Interviewer: The target is an HMA domain-containing protein from Mycoplasmatota: MSTVYLRCKGIYPAGCVTAIEHVLYRQGITHFEYDVANKHAKVVFDENIVTVDQMLKKIREIGYDAEVAGLDEKDEW

The starting antibody Fv, numbered sequentially along VH and along VL, is: VH: EVQLVESGGGLVKPGGSLRLSCAASGFTYGFFLESWVRQTPEKRLEWVATINHRGNLIYFPDSVQGRFTISRDNAKNSLYLQMNSLRAEDTAVYYCARDEFVDYRLAMASWGQGTTVTVSS VL: DIVMTQTPLSLSVTPGQPASISCKSSQSLLHNDRFNKLNWYLQKPGQSPQLLIYLASNRASGVPDRFSGSGSGTDFTLKISRVEAEDVGVYYCLQSLGSSRTFGGGTKVEIK

The predicted pose of the binder on its target:
Amino acid sequence: MSTVYLRCKGIYPAGCVTAIEHVLYRQGITHFEYDVANKHAKVVFDENIVTVDQMLKKIREIGYDAEVAGLDEKDEW
Amino acid sequence: EVQLVESGGGLVKPGGSLRLSCAASGFTYGFFLESWVRQTPEKRLEWVATINHRGNLIYFPDSVQGRFTISRDNAKNSLYLQMNSLRAEDTAVYYCARDEFVDYRLAMASWGQGTTVTVSS
Amino acid sequence: DIVMTQTPLSLSVTPGQPASISCKSSQSLLHNDRFNKLNWYLQKPGQSPQLLIYLASNRASGVPDRFSGSGSGTDFTLKISRVEAEDVGVYYCLQSLGSSRTFGGGTKVEIK
């Protein structure tokens, strides 16, 4: 299990966060949690099911633009 | 199809408080935004507040910031608007509305029938 | 804040004739994702608003094809190719570019 932090590029509309959550769950992520104070989304996923590049590609395909805000590549959960 | 029903409107004096409710029923996706939009006596539509399905993304315009609170009770599938320090200019018909996905894009497609709030001496 | 200006304020239309409504924004509604964040609504007498057009040009489910939306950036148009009696009401545009939302002032459509 890996963790990535995402945020919408530019303006952060409520619709962007909600749309991203929807499509990422459909791609098979394990957990989505939005941090209102830091304005980023924590995404927990299995790299054997979906990659960060696939997440970003799909987000762009549905009309939003997101970027990696942080990546924890070696996680001892 | 989602059905939205507002309640809690009434007559209130300036400076008073009122709590509006919006009960949702029918089919829905698990991901949405809900908003309060009011229609003034002059028929202008004004956005008042927005909250997401989780209750953790909340937005207000400056005109009501600090006076109004929006919340959800997901167990009851209900949306609330707590209005404090009410003013004459808050007089309106208050609608709840839900943004639902249309081809992975949100659009404010479902509206309730409205509840009337009158702020008058 | 984004200002939304609708013209005309009202229209009186003979049944079967076309109608056109303009919505102009004080800043571009074209988001970096390449979508214009502009919707159109109709409020029929005694009813709540109903969605007609989303993202400037997409008809909502169940909306007749005589309704069409066009435009980009700051200038948007709703057209009704042949007005019918059931089209009477007030039309509103809505911007939802950022976290805020702003409606236009409305355009009342009546039958002559």

Designer: All structures and effects on binding here are computed rather than measured.

Interviewer: What happens with VH L57G plus VL L97V?

Designer: VH L57 rests against target V17 and Y34, while VL L97 grazes target P13. The mutant comes out behind in the prediction, with no reliable pose. Glycine probably gives up useful hydrophobic contact.

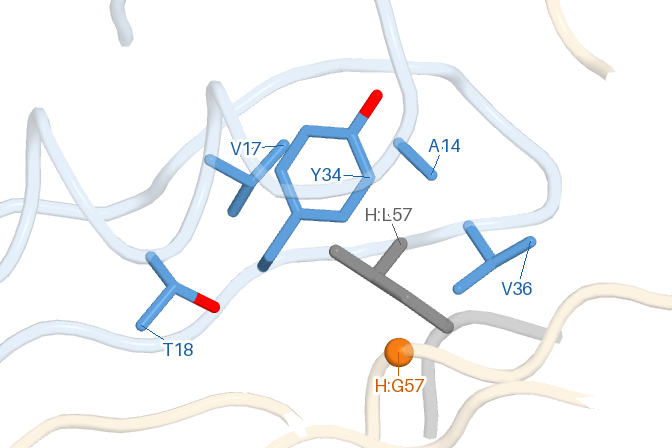
VH L57G is shown with the old side chain gray, the new residue orange, and target residues including V17 and Y34 blue. Throughout, dashed lines are the polar contacts of just the one model drawn; the description keeps to bonds found in a majority of the models.

Interviewer: And VH F31R/F32L/L33Y with VL G98N?

Designer: VH F31 lies against target E21, H22 and Y25, and VH L33 against target A14 and G15; the other two make marginal contact. This set is predicted to weaken binding. Its placement is uncertain, leaving the cause unresolved.

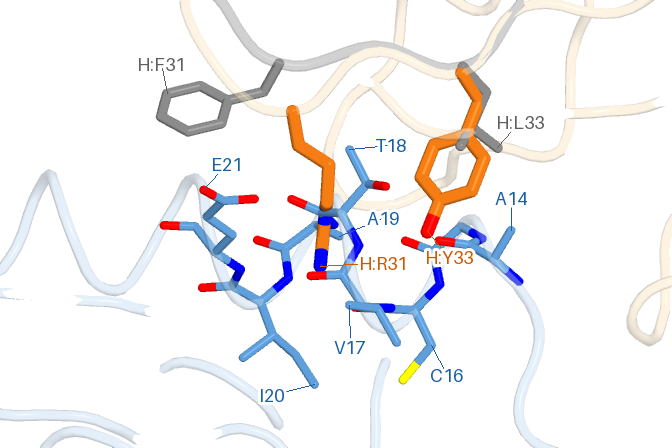
VH F31R/L33Y is overlaid on the earlier pose, beside target A14 through E21.

Interviewer: What about VH H53E/R54Y/N56V with VL D33H?

Designer: Target E21 has a hydrogen bond with VH H53 and a salt bridge with VH R54. VH N56 skims target Y34 and V36, and VL D33 meets target G63 and Y64. The mutant is expected to be a weaker binder and finds no convincing pose. Removing a positive charge and adding a negative one near target E21 plausibly contributes.

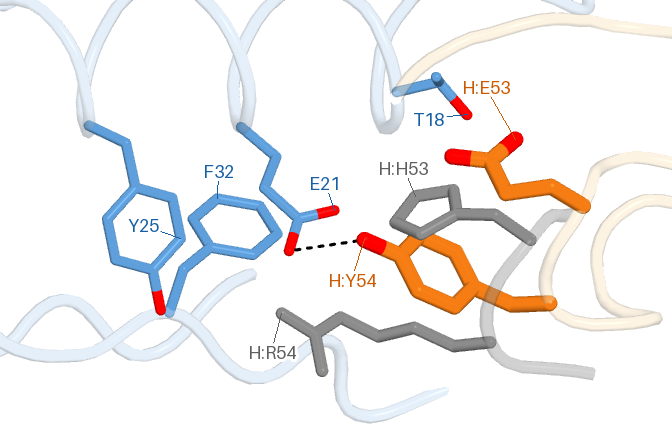
VH H53E/R54Y appears with target T18, E21, Y25 and F32.

Interviewer: How does VH L33H/N56V fare?

Designer: It replaces the leucine against target A14 and G15 and that same lightly touching asparagine. It is predicted to impair binding, so the starting design remains the current lead. There is no dependable pose, but polar histidine may suit that small nonpolar patch poorly.

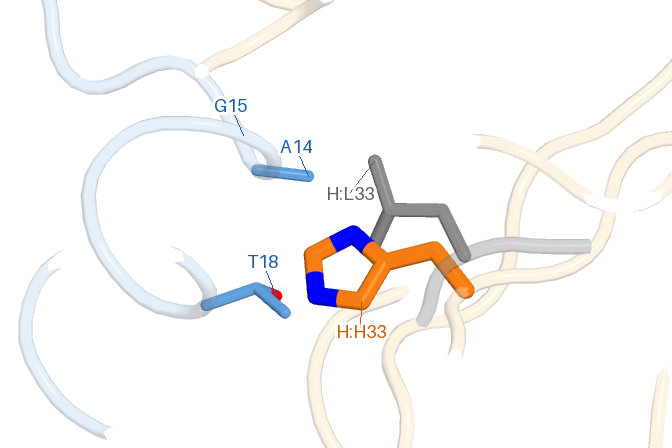
VH L33H is overlaid on the earlier pose, near target A14, G15 and T18.

Interviewer: What does VH N52S/Y104D do?

Designer: VH N52 grazes target T18; VH Y104 contacts target V23, R26 and I62, hydrogen-bonding to the arginine. The modelled interface improves, making this the current lead. Serine stays marginal, while aspartate hydrogen-bonds to target H22 and forms salt bridges with target R26 and K58. Charge pairing may help, though neither substitution is isolated.

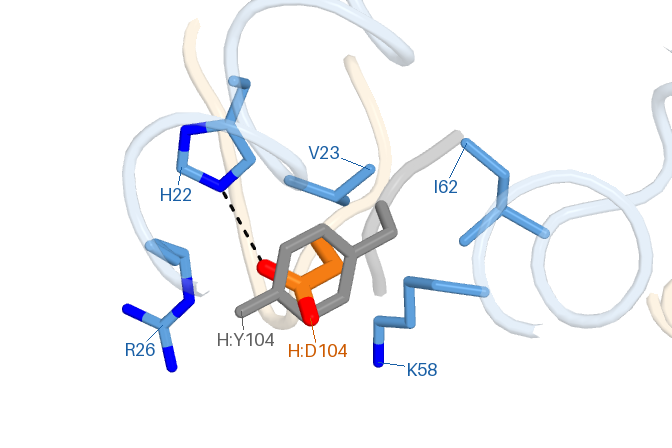
VH Y104D sits among target H22, R26, K58 and I62.

Interviewer: And VL H31Y alone?

Designer: The histidine touches target G63 and Y64, bonding to the glycine's backbone. The mutant comes out ahead in the prediction and is carried forward. Tyrosine hydrogen-bonds to the backbone of target K9 and D65 and lies against target P13, Y64 and D65. Its longer reach probably engages more of these loops.

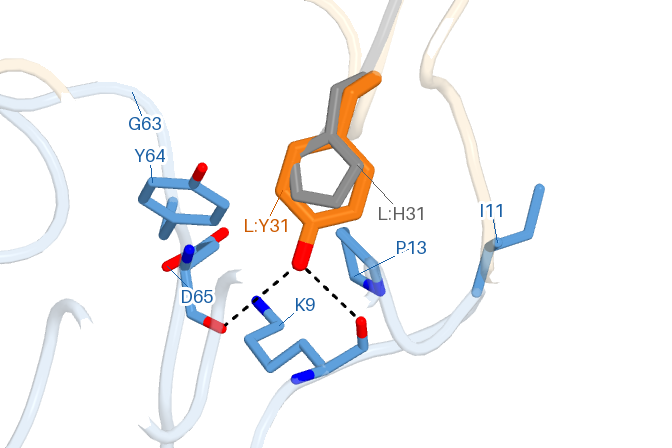
VL H31Y appears near target K9, P13, Y64 and D65, with the old binder overlaid on the new pose.

Interviewer: What comes of VH H53N/F101L?

Designer: VH H53 bonds to target E21, and VH F101 covers target A19 and H22. Predicted binding is about the same, so neither is kept. Asparagine loses the hydrogen bond, while leucine still reaches target H22, suggesting that a smaller hydrophobic residue can serve.

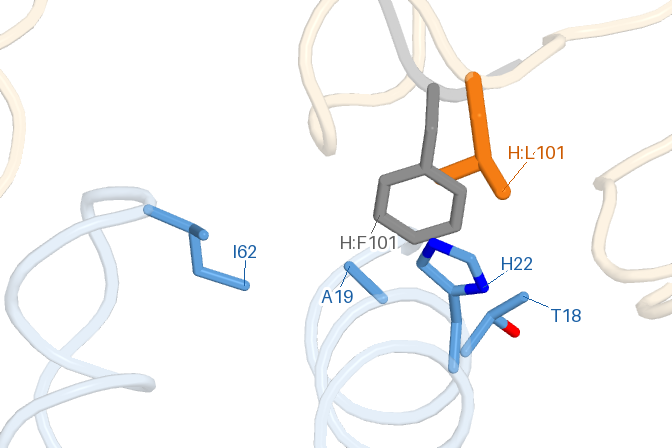
VH F101L is drawn with target T18, A19, H22 and I62.

Interviewer: How about VH D104F?

Designer: The aspartate bonds to target H22, pairs with target R26 and K58, and touches target I62. The prediction is essentially level, and aspartate stays. Phenylalanine leans on target R26, so the salt bridges appear replaceable by packing.

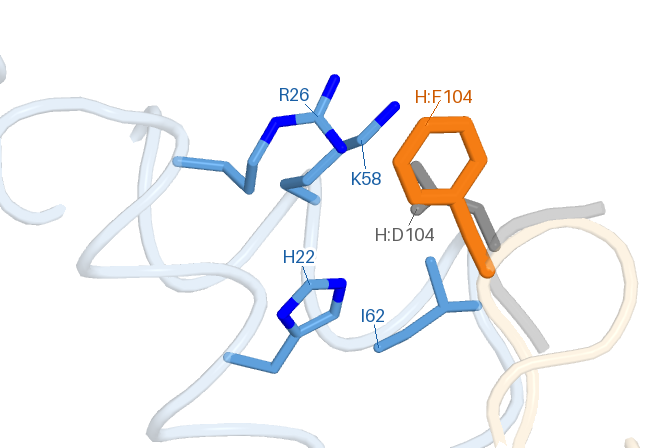
VH D104F is shown beside target H22, R26, K58 and I62.

Interviewer: And VH F101K?

Designer: This replaces the ring against target A19 and H22. The modelled interface deteriorates sharply. Lysine puts a positive charge near target R26, so repulsion probably compounds the loss of hydrophobic contact.

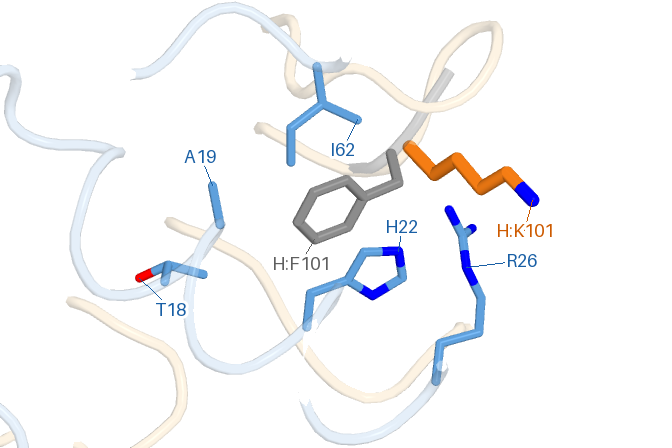
VH F101K appears with target A19, H22 and R26.

Interviewer: What about VH Y59W with VL D33G?

Designer: VH Y59 rests on target A14, while VL D33 now has no consistent contact. The pair is predicted to strengthen binding and joins the current lead. Tryptophan still meets target A14, and glycine makes no steady contact. Elsewhere VH L57 gains target V36 and VL K37 gains target P13, but other contacts disappear, so the explanation is unclear.

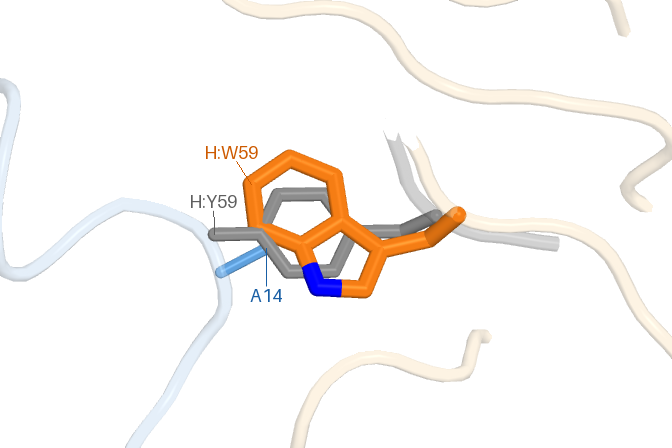
VH Y59W is drawn beside target A14.

Interviewer: What if VH D104Y and VL Y31H restore the original residues?

Designer: VH D104 engages target H22, R26 and K58, and VL Y31 spans target Y12, P13, G63 and Y64. The mutant comes out behind in the prediction. Tyrosine bonds to target R26 and histidine to the backbone of target I11 and G63, while VL K37 loses target P13. The earlier single substitution suggests that losing VL Y31 contributes.

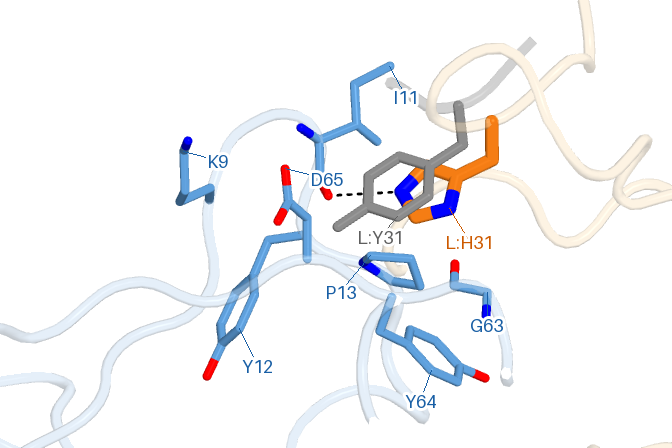
VL Y31H is shown with target I11, Y12, P13, G63 and Y64.

Interviewer: How does VH S52Y/R105A with VL N32L/F35D fare?

Designer: VH S52 skims target T18; VH R105 touches target I62 and bonds to target E61's backbone. VL N32 and F35 meet target D65 and G63, respectively. This mutant is expected to be a stronger binder and becomes the current lead.

VH Y52 covers target V17 and T18 and hydrogen-bonds to target E21, while VL L32 adds contact with target Y64. VH A105 and VL D35 have little contact. VH R54, VH N56 and VL R34 gain bonds to the backbone of target F32, Y34 and E61, respectively. Tyrosine plausibly fills unused space, but the credit belongs to the set.

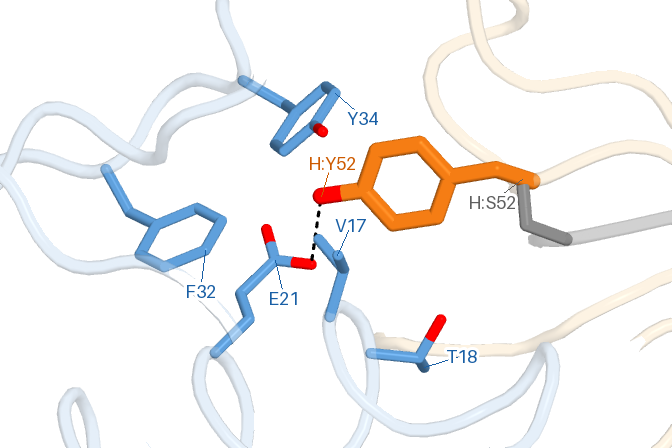
VH S52Y appears with target V17, T18, E21, F32 and Y34.

Interviewer: And VL L97T?

Designer: Leucine only brushes target Y12 and P13. Predicted binding holds steady, and leucine is retained. Threonine brushes the same residues, suggesting a peripheral position.

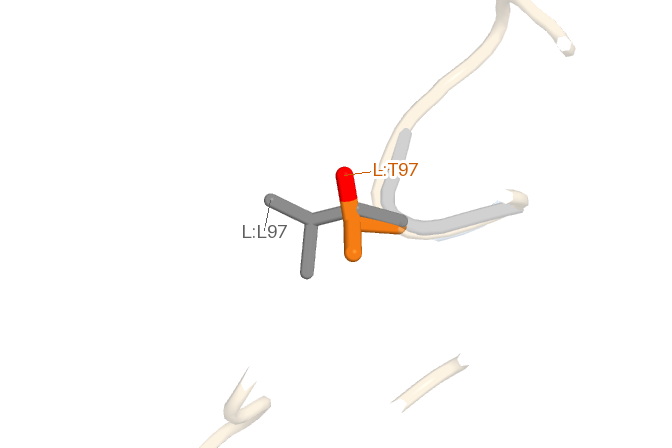
VL L97T is shown with no target residue close enough to draw.

Interviewer: What happens with VH Y52L/L57Q/L106E and VL D35G?

Designer: VH Y52 engages target V17, T18 and E21; VH L57 meets target V17 and Y34; VH L106 covers target G15 and T18. VL D35 grazes target I62 and G63. The set is predicted to impair binding severely, leaving no trustworthy pose. Losing the ring and making two hydrophobic contacts polar could both contribute.

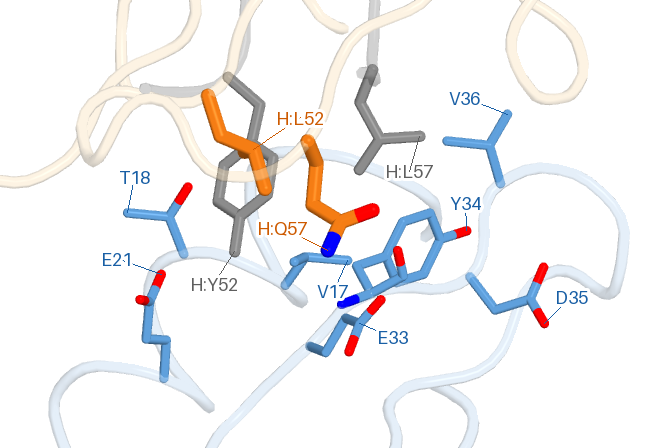
VH Y52L/L57Q is drawn near target V17, T18, E21 and Y34.

Interviewer: What about VH F31R with VL Y31F/L32H/L97I?

Designer: VH F31 contacts target E21, H22 and Y25. VL Y31 covers target Y12, P13 and Y64, VL L32 meets target Y64 and D65, and VL L97 is marginal. The mutant comes out far behind in the prediction. Arginine keeps the same partners and bonds to target H22, phenylalanine trades target Y12 for G63, histidine shifts to target G63, and isoleucine remains marginal. VL K37 loses its bond to target Y64. These shifts do not clearly explain so large a drop.

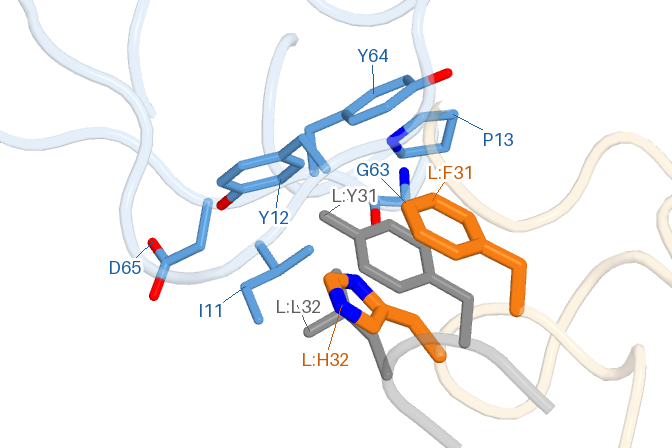
VL Y31F/L32H appears with target Y12, P13, G63, Y64 and D65.

Interviewer: And VH D104E?

Designer: Aspartate bonds to target H22, pairs with target R26 and touches target I62. The modelled interface is about as good, so the current lead stands. Glutamate preserves both polar interactions, suggesting room for a longer acid.

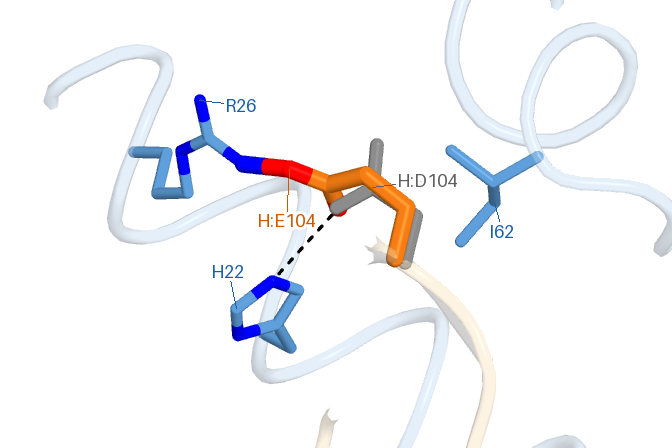
VH D104E is shown beside target H22, R26 and I62.

Interviewer: Which design is best overall?

Designer: It carries VH N52Y/Y59W/Y104D/R105A and VL H31Y/N32L/D33G/F35D, and comes out far ahead of the start in the prediction, with a confidently modelled interface.

Its sequence is: VH: EVQLVESGGGLVKPGGSLRLSCAASGFTYGFFLESWVRQTPEKRLEWVATIYHRGNLIWFPDSVQGRFTISRDNAKNSLYLQMNSLRAEDTAVYYCARDEFVDDALAMASWGQGTTVTVSS VL: DIVMTQTPLSLSVTPGQPASISCKSSQSLLYLGRDNKLNWYLQKPGQSPQLLIYLASNRASGVPDRFSGSGSGTDFTLKISRVEAEDVGVYYCLQSLGSSRTFGGGTKVEIK

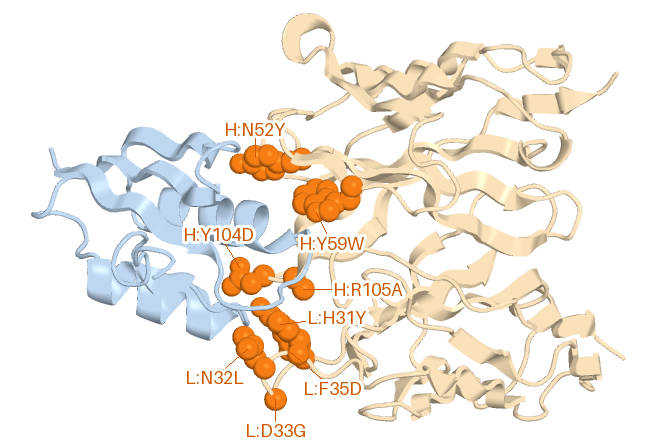
The whole complex shows the target pale blue, the binder pale orange, and side chains that differ from the start as orange spheres.

Interviewer: What does this target want from a binder?

Designer: The predictions favor hydrophobic cover over target A14 through Y25, supplied by VH F31, L33, Y52, L57, W59, F101 and L106, with VH Y52, H53 and R54 offering polar partners to target E21. Against the loops around target P13 and Y64, they favor tyrosine over histidine at VL 31, with VL L32 alongside. Near target R26, VH 104 accepts either acid or phenylalanine.

The clearest thing to avoid is lysine at VH 101, where a hydrophobic residue is preferred. Less certainly, since those substitutions come in groups, the predictions also favor keeping the VH contact leucines, avoiding arginine at VH 31, and preserving the positive charge beside target E21.